A lone methionine sat at the end of a helix in this binding site, with leucines nearby and more polar surface beyond. The target was an HPt domain-containing protein from Acidobacteriota, and the binder was an antibody Fv.

Target sequence: MAGLLPVLDPRPLQDLLDMGAEPGLVQELIGLLKEDVPPRILTLEKALGAADEGLSVQEAHQLKGATANLGLQRFADLAGRIEEGAREGRWEEARELVEALPAAYSEALAALLAAFPES

Starting Fv: VH: EVQLVQSGAEVKKPGASVKVSCKASGYTFTHYFMHWVRQAPGQGLEWIGGIFPKRQSSYYRRKFQGRVTMTADTSTSTVYMELSSLRSEDTAVYYCARGGDFTEGLFRYFDYWGQGTLVTVSS VL: DVQVTQSPSSLSASVGDRVTITCRSSQSISEDDDYYTYSWYLHKPGKAPQLLIYDDTYRASGVPDRFSGSGSGTDFTLTISSLQPEDFATYYCLQQILLLPTFGQGTKVEIK

Predicted starting complex, target first:
């Protein structure tokens, strides 16, 4: 039920700041997200289209891990469901889910920038 | 091959400071968090804090806030942890440990560890 | 603050036994919250800790398949399906919640 999860739980990044991290670290992490996630979604789409289990599981797992750390619960849940589907051979389900990833990414990025604006 | 090599053992008196180094090799140093974990005699593992070397951005468990400083030197791929106002209960083996980069589960696990540095605080 | 408790604190077992170590959080964790993860470490005296299991169920490179991770909610389990002599060690779970890693207190496994 990806739509029931918040797009962003700000507590992970806020806790990092409260522990003493400079605000620029958050902007650096957002920059890394912007460099990594879009090309990885494209790779995952191709792997799912080819029913390549190894690559599909690997790419979905990495998308889940990267976004879960940042509190991006909705995106991470979707990536985790794609990973599970690929691992279990549920290719039609996984292909339908991955079509939602670009929009989920745009929503996640907008929420991050709203919660942690550049100063 | 990823390697983390720490500085040698230290003996300190209460109230002093200690600075332990951790030199990294075999990976892109600036893309990974480095963490510090300690184990006092007869105790379990205790996370102290971490640093992102590219930004020199560090964060610490509350219990150590104000006594610990972590820095990184990207030109030598070395992280330092300095612990001040030492007490006898700070006697421990101190480990550096590599966290994941952004794409490998930031903060989710510690995949490579240094050999450990014994710090002894005694009168 | 989150407390992470391992059970048992120590155990003795024979080679070939199935060993189970449980890690429990004081904070309730929903399976639908994908940002909570567990990892497990093996620690022998005089050596650095070694990663065994990450992201709940994944074995680290070079870790034998007799080690497995499972669980949900507040409870997470490391299982050693057939204990070997080299498995004498202290085992730690690590729970990561809200980017704050917390180790369990450890479980010492002794082989008879």
């Amino acid at each position: 039920m990806a739509g029931l999860l918040p797009v962003l739980d700000p507590r992970p990044l806020q806790d990092l700041l409260d522990m003493g991290a400079e605000p620029g670290l958050v902007q650096e992490l957002i920059g890394l997200l912007k460099e990594d996630v879009p090309p990885r979604i494209l790779t995952l789409e191709k792997a799912l289209g080819a029913a390549d289990e190894g690559l599909s599981v690997q790419e979905a797992h990495q998308l889940k891990g990267a976004t879960a750390n940042l509190g991006l619960q909705r995106f991470a849940d979707l990536a985790g469901r794609i990973e599970e589907g690929a691992r279990e051979g549920r290719w039609e389900e996984a292909r339908e889910l991955v079509e939602a990833l670009p929009a989920a990414y745009s929503e996640a990025l907008a929420a991050l920038l709203a919660a942690f604006p550049e100063s | 091959e990823v390697q983390l090599v720490q500085s040698g053992a230290e003996v300190k008196k209460p109230g002093a400071s200690v600075k332990v180094s951790c030199k990294a090799s075999g990976y892109t140093f600036t893309h990974y968090f480095m963490h510090w974990v300690r184990q006092a005699p007869g105790q379990g593992l205790e996370w102290i804090g971490g640093i992102f070397p590219k930004r020199q951005s560090s964060y610490y468990r509350r219990k150590f806030q104000g006594r610990v400083t972590m820095t990184a030197d990207t030109s030598t791929s070395t992280v330092y942890m300095e612990l001040s106002s030492l007490r006898s209960e700070d006697t421990a083996v101190y480990y550096c440990a590599r966290g994941g980069d952004f794409t490998e589960g930031l903060f989710r696990y510690f995949d490579y560890w240094g050999q450990g540095t014994l710090v002894t605080v005694s009168s | 603050d989150v407390q992470v408790t391992q059970s048992p604190s120590s155990l003795s077992a024979s080679v070939g036994d199935r060993v189970t170590i449980t890690c429990r959080s004081s904070q309730s964790i929903s399976e639908d919250d994908d940002y909570y993860t567990y990892s497990w470490y093996l620690h022998k005296p005089g050596k650095a800790p070694q990663l065994l299991i990450y992201d709940d169920t994944y074995r680290a490179s070079g870790v034998p398949d007799r080690f497995s991770g499972s669980g949900s909610g507040t409870d997470f389990t490391l299982t050693i399906s057939s204990l070997q002599p080299e498995d004498f060690a202290t085992y730690y779970c690590l729970q990561q919640i809200l980017l704050l890693p917390t180790f369990g207190q450890g479980t010492k496994v002794e082989i008879k």

All structures and outcomes here were predicted by computer, and none was measured. A script chose the changes, applying each set to the best design so far, the incumbent. Numbering runs sequentially along each chain, and residues without a heavy-chain or light-chain label belong to the target.

As far as predicted binding went, heavy-chain Phe102→Val was beneficial, and the mutant became the incumbent. In CDR-H3, the ring had rested against target Leu32, Leu33, Asp36 and Ala66, whereas valine reached only Leu32. Gaining from less contact suggested that the ring had been too bulky there.

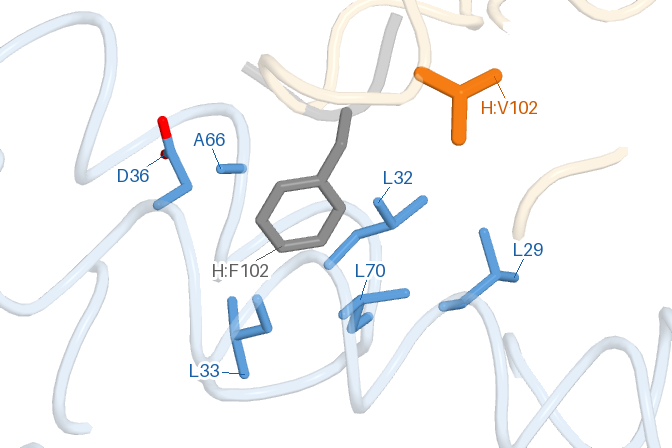
Heavy-chain Phe102→Val, with the old side chain gray, the new one orange, and target residues including Leu32, Leu33 and Asp36 blue. Each close-up shows one of several predicted models, with close polar atoms joined by dashes; a bond that most other predictions lack is treated as absent in the text.

When heavy-chain Ser58→Met + light-chain Tyr58→Glu were introduced, predicted binding weakened sharply, and the incumbent stayed. The first change cost CDR-H2 a backbone hydrogen bond with Ala21. The second took a CDR-L2 ring off His61 and put an acid near Glu83, where repulsion was plausible.

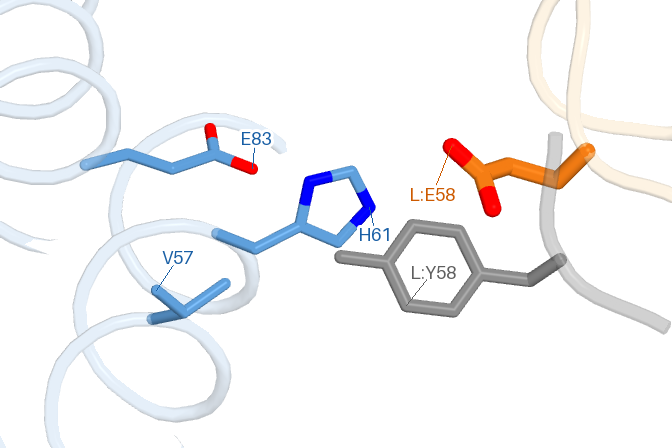
Light-chain Tyr58→Glu beside target Val57, His61 and Glu83.

With heavy-chain Val102→Ala + light-chain Tyr35→Thr in place, the binder was predicted to outbind the incumbent, and replaced it. Alanine only grazed Leu32, while the CDR-L1 threonine kept Gln73 and let go of Ala68. Either trim may have eased the fit.

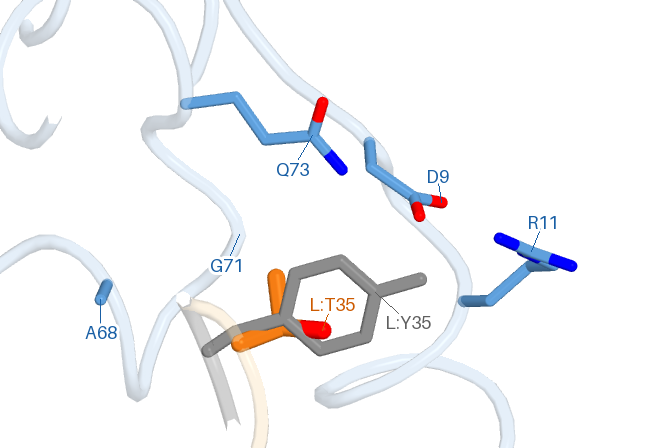
Light-chain Tyr35→Thr near target Asp9, Ala68 and Gln73.

Once heavy-chain Glu104→Gln + heavy-chain Leu106→Phe + light-chain Asp34→His were made, the modelled interaction was strengthened, and all three were kept. The aspartate had paired with Lys64 but sat close to the like charge of Asp77. Histidine hydrogen-bonded to Asp77 and added a backbone bond with Gln73. That relief may have helped, though the two CDR-H3 changes, despite their faint contacts, could have contributed.

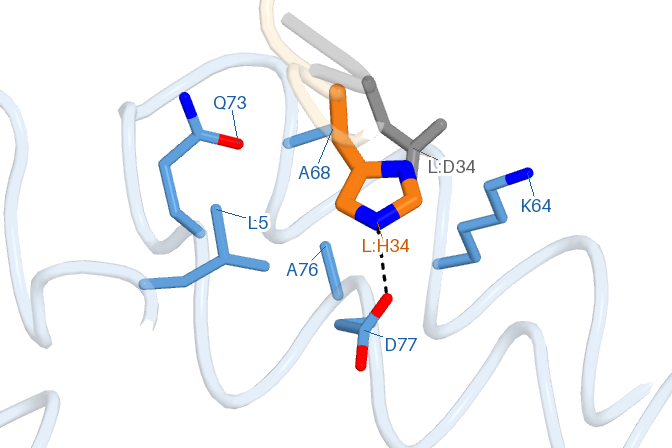
Light-chain Asp34→His among target Lys64, Gln73, Ala76 and Asp77.

For predicted binding, heavy-chain Ser57→Gln + heavy-chain Ser58→Gly + light-chain His34→Tyr were detrimental and were dropped. Glutamine still bonded to Glu22, but no longer to its backbone, and lost the serine's contact with Leu25. Tyrosine held Asp77 while giving up the backbone bond with Gln73.

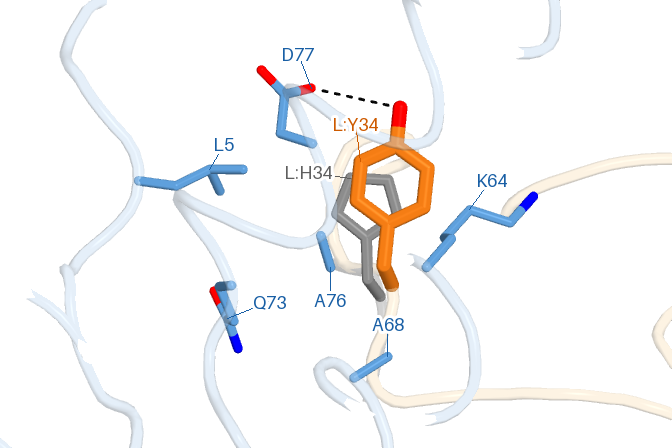
Light-chain His34→Tyr with target Leu5, Lys64, Gln73 and Asp77.

Introducing heavy-chain Tyr59→Val + heavy-chain Arg108→Ser + light-chain Asp32→Leu made computed binding much weaker than the incumbent's. Valine fell short of Met19, which the tyrosine had covered, and serine lost the arginine's hydrogen bond to Asn69. Nearby bonds to the backbones of Met19 and Glu22 also vanished. The light-chain position stayed peripheral.

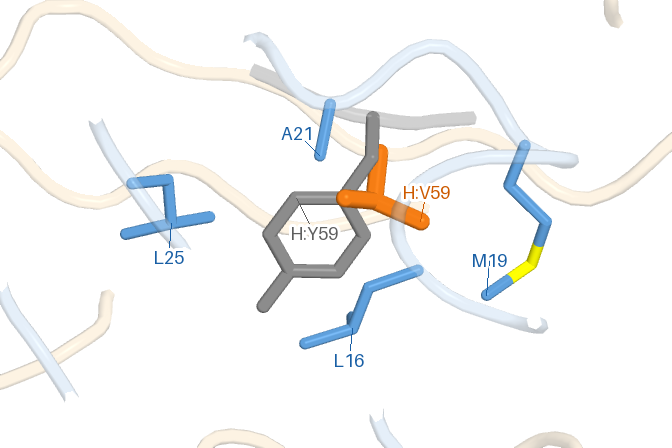
Heavy-chain Tyr59→Val facing target Leu16, Met19 and Ala21.

With light-chain Ile97→Tyr in place, the binder was expected to roughly match the incumbent, and the change was not kept. This CDR-L3 position exchanged contact with Pro12 for a glancing touch on Arg11, suggesting that the isoleucine had contributed little.

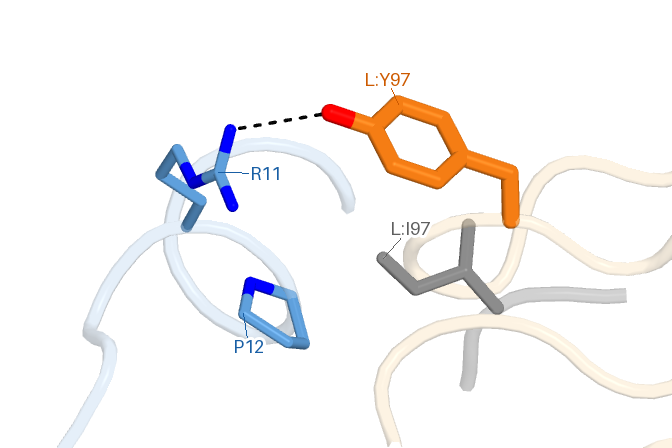
Light-chain Ile97→Tyr next to target Arg11 and Pro12.

Once heavy-chain Ser57→Thr + light-chain Asp33→Asn + light-chain Leu100→Phe were made, the predicted interaction was badly undermined, so the incumbent stood. Threonine lost the bond to the Glu22 backbone despite having a hydroxyl, while asparagine preserved the bond to Gln73. Phenylalanine reached Leu16 as well as Met19, but heavy-chain Trp47 came off Met19, perhaps through crowding. The salt bridge from heavy-chain Lys54 to Glu28 also broke.

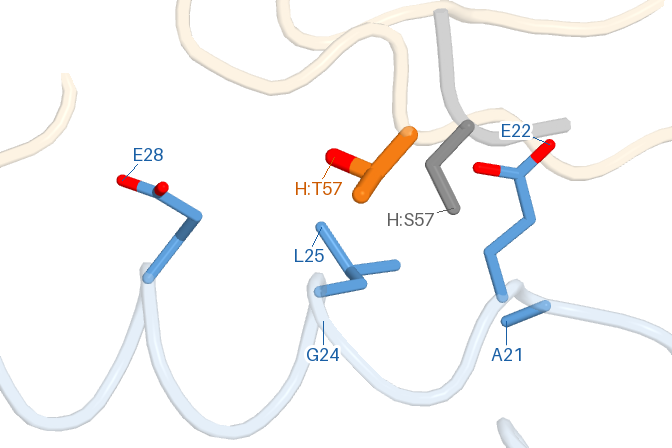
Heavy-chain Ser57→Thr near target Glu22, Leu25 and Glu28.

In terms of modelled binding, heavy-chain Ser57→Lys + heavy-chain Tyr59→Val + light-chain Leu99→Ile were harmful and were discarded. Valine and isoleucine kept their predecessors' partners, but lysine bonded to the backbone of Pro23 instead of Glu22. The Glu28 salt bridge and a backbone bond with Met19 disappeared, hinting that CDR-H2 had shifted.

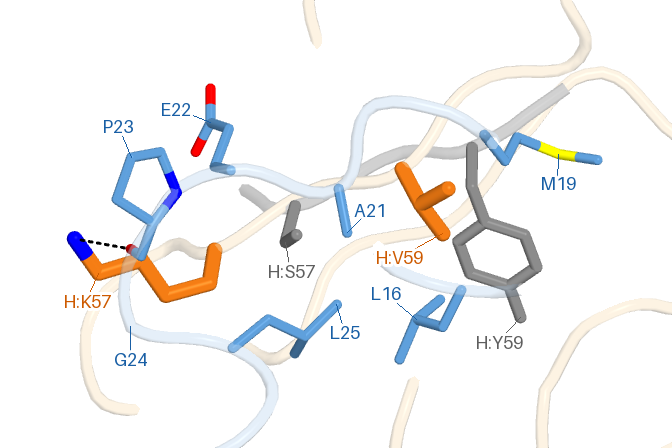
Heavy-chain Tyr59→Val + heavy-chain Ser57→Lys with target Met19, Glu22, Pro23 and Leu25.

When heavy-chain Phe107→Asp + light-chain Ile97→Tyr + light-chain Leu99→Ser were introduced, predicted binding improved, giving a new incumbent. Where leucine had simply leaned on Leu16, serine hydrogen-bonded to Asp15 and the Leu16 backbone. Tyrosine now bonded to Arg11, and aspartate brushed Asn69 in place of a ring with no steady partner. Since the tyrosine alone had been neutral, the gain probably needed at least one of its companions.

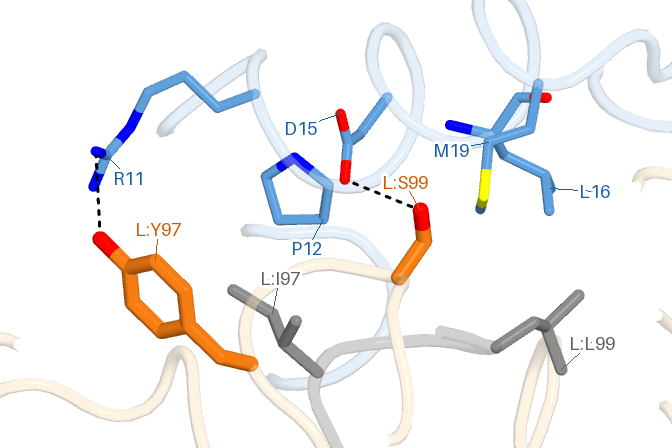
Light-chain Leu99→Ser + light-chain Ile97→Tyr by target Arg11, Asp15 and Leu16, with the old binder overlaid on the new pose.

Carrying heavy-chain Arg55→Thr + heavy-chain Ser57→Ile + light-chain Thr35→Asn, the binder was predicted to fall far behind the incumbent. Threonine lost the arginine's contact with Gly24. Isoleucine touched more of the target but had no hydroxyl for the Glu22 backbone, and the neighbouring bond with Ala21 went too. Asparagine gained a bond to Asp9, while CDR-L1 lost its bonds with Gln73.

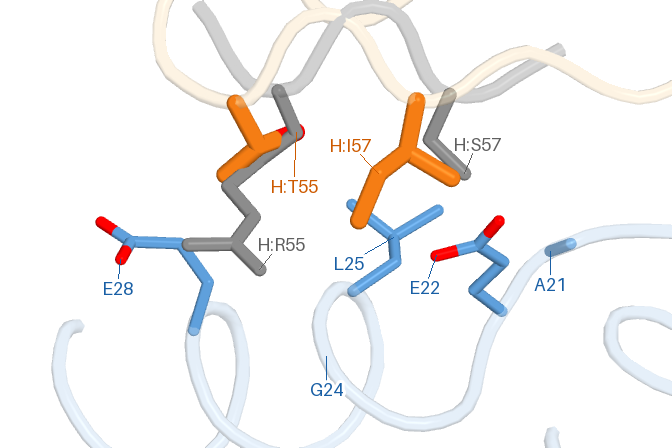
Heavy-chain Ser57→Ile + heavy-chain Arg55→Thr against target Glu22, Gly24, Leu25 and Glu28.

After heavy-chain Arg55→Ser + heavy-chain Arg108→Lys + light-chain Tyr97→Lys were made, the computed interaction was weakened, and none was retained. Serine withdrew from Gly24 and Glu28, and the heavy-chain lysine met Asn69 instead of Gly65. The light-chain lysine lost the tyrosine's bond to Arg11, whose positive charge may have repelled it.

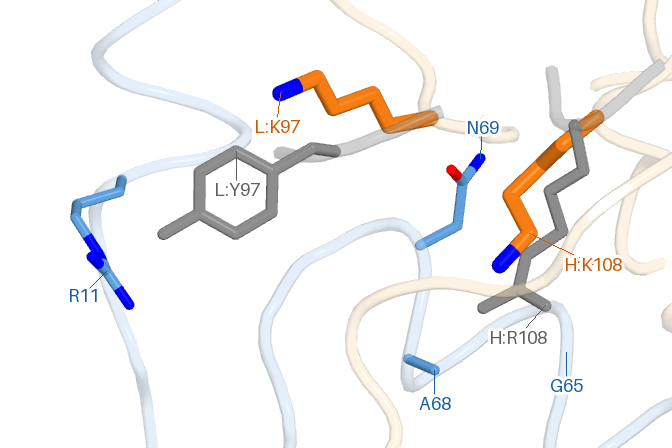
Heavy-chain Arg108→Lys + light-chain Tyr97→Lys with target Arg11, Gly65 and Asn69.

As for predicted binding, heavy-chain Ser57→Phe + light-chain Tyr58→His were strongly detrimental, leaving the incumbent unchanged. Phenylalanine spread onto Leu16, Gly20 and Ala21, but the bonds to the Ala21 and Glu22 backbones were lost. Histidine stayed against His61 and bonded to Glu83, without the tyrosine's hydrogen bonds to His61 and Arg87.

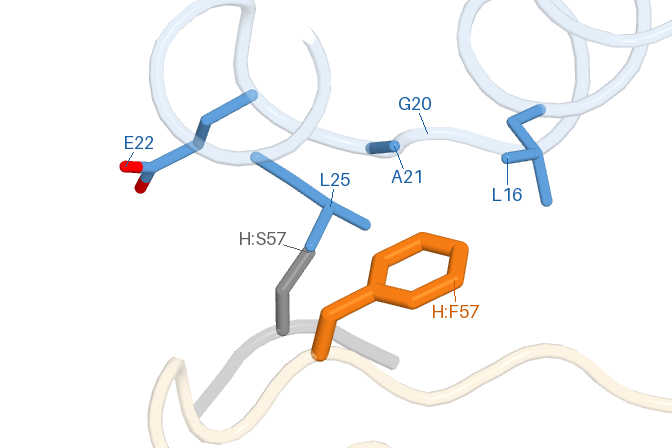
Heavy-chain Ser57→Phe among target Leu16, Ala21, Glu22 and Leu25.

When heavy-chain Ser57→Ala + light-chain Asp32→Ser + light-chain Asp55→Asn went in, modelled binding declined, and the mutant was set aside. Both light-chain positions kept their contacts, although each shed a negative charge. Alanine still touched Leu25, leaving the missing bond to the Glu22 backbone as the most visible suspect.

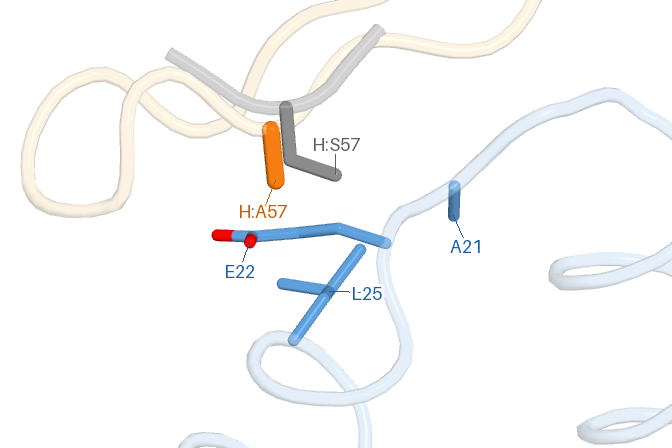
Heavy-chain Ser57→Ala beside target Ala21, Glu22 and Leu25.

With heavy-chain Ser57→Met alone, the binder was predicted to underperform the incumbent by a wide margin. Methionine lay against Gly24 and Leu25, but the Glu22 backbone bond was gone, as was the one between heavy-chain Ser58 and Ala21. This mutant isolated the position, and suggested that a small hydroxyl seated the loop in a way that hydrophobic bulk could not.

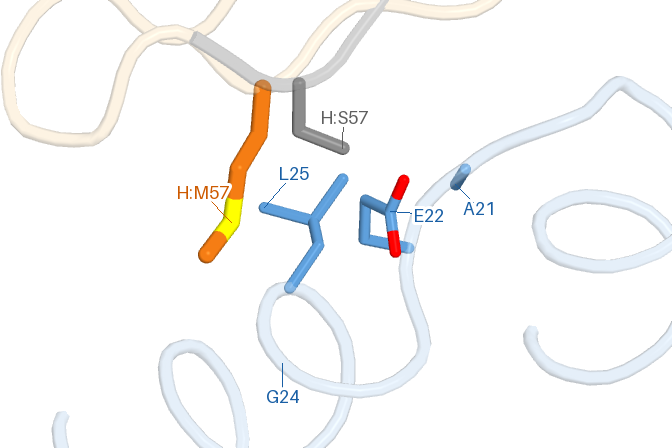
Heavy-chain Ser57→Met near target Ala21, Glu22, Gly24 and Leu25.

Once heavy-chain Ser58→Glu + heavy-chain Tyr59→Gly + light-chain Tyr58→Phe were made, the predicted interaction was severely undermined, and the incumbent remained. Glutamate preserved the backbone bond with Ala21, but glycine gave up the ring that had covered Leu16, Met19 and Ala21. Phenylalanine still lay on His61 but, lacking a hydroxyl, made no hydrogen bonds to His61, Glu83 or Arg87. Either tyrosine's loss could have been costly.

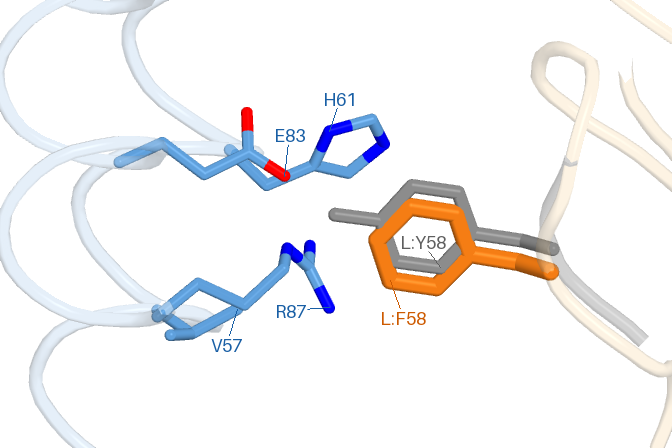
Light-chain Tyr58→Phe facing target His61, Glu83 and Arg87.

The best design overall was predicted to bind far better than the start. It carried the heavy-chain changes Phe102→Ala + Glu104→Gln + Leu106→Phe + Phe107→Asp and the light-chain changes Asp34→His + Tyr35→Thr + Ile97→Tyr + Leu99→Ser.

Final Fv: VH: EVQLVQSGAEVKKPGASVKVSCKASGYTFTHYFMHWVRQAPGQGLEWIGGIFPKRQSSYYRRKFQGRVTMTADTSTSTVYMELSSLRSEDTAVYYCARGGDATQGFDRYFDYWGQGTLVTVSS VL: DVQVTQSPSSLSASVGDRVTITCRSSQSISEDDHTYTYSWYLHKPGKAPQLLIYDDTYRASGVPDRFSGSGSGTDFTLTISSLQPEDFATYYCLQQYLSLPTFGQGTKVEIK

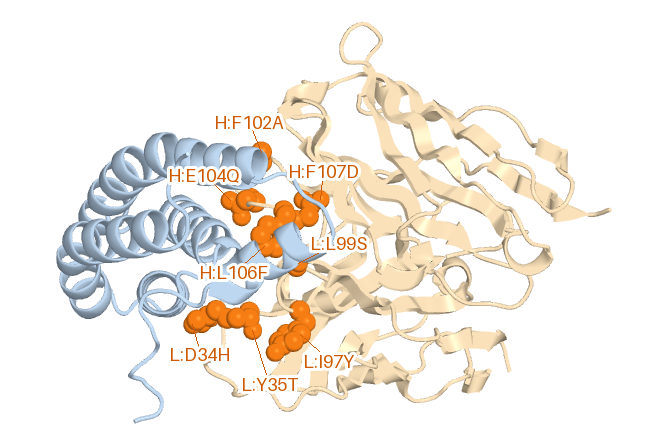
The final complex, with the target pale blue, the binder pale orange and the changed side chains as orange spheres.

The predictions favored a binder that followed the target's backbone from Met19 to Glu22 and covered the adjoining hydrophobic patch. That meant heavy-chain Ser57, since every mutant replacing it fared worse, and probably an aromatic ring like heavy-chain Tyr59. They also favored a small side chain at heavy-chain position 102, beside Leu32.

On the polar surface, where the evidence came from combined changes, they favored hydrogen-bonding partners: light-chain Tyr58 for His61, Glu83 and Arg87, light-chain His34 for Asp77, and light-chain Ser99 and Tyr97 for target Asp15 and Arg11 respectively. They argued against acids near Asp77 or Glu83, positive charge near Arg11, and any bulk that added contact at the cost of the backbone hydrogen bonds along CDR-H2.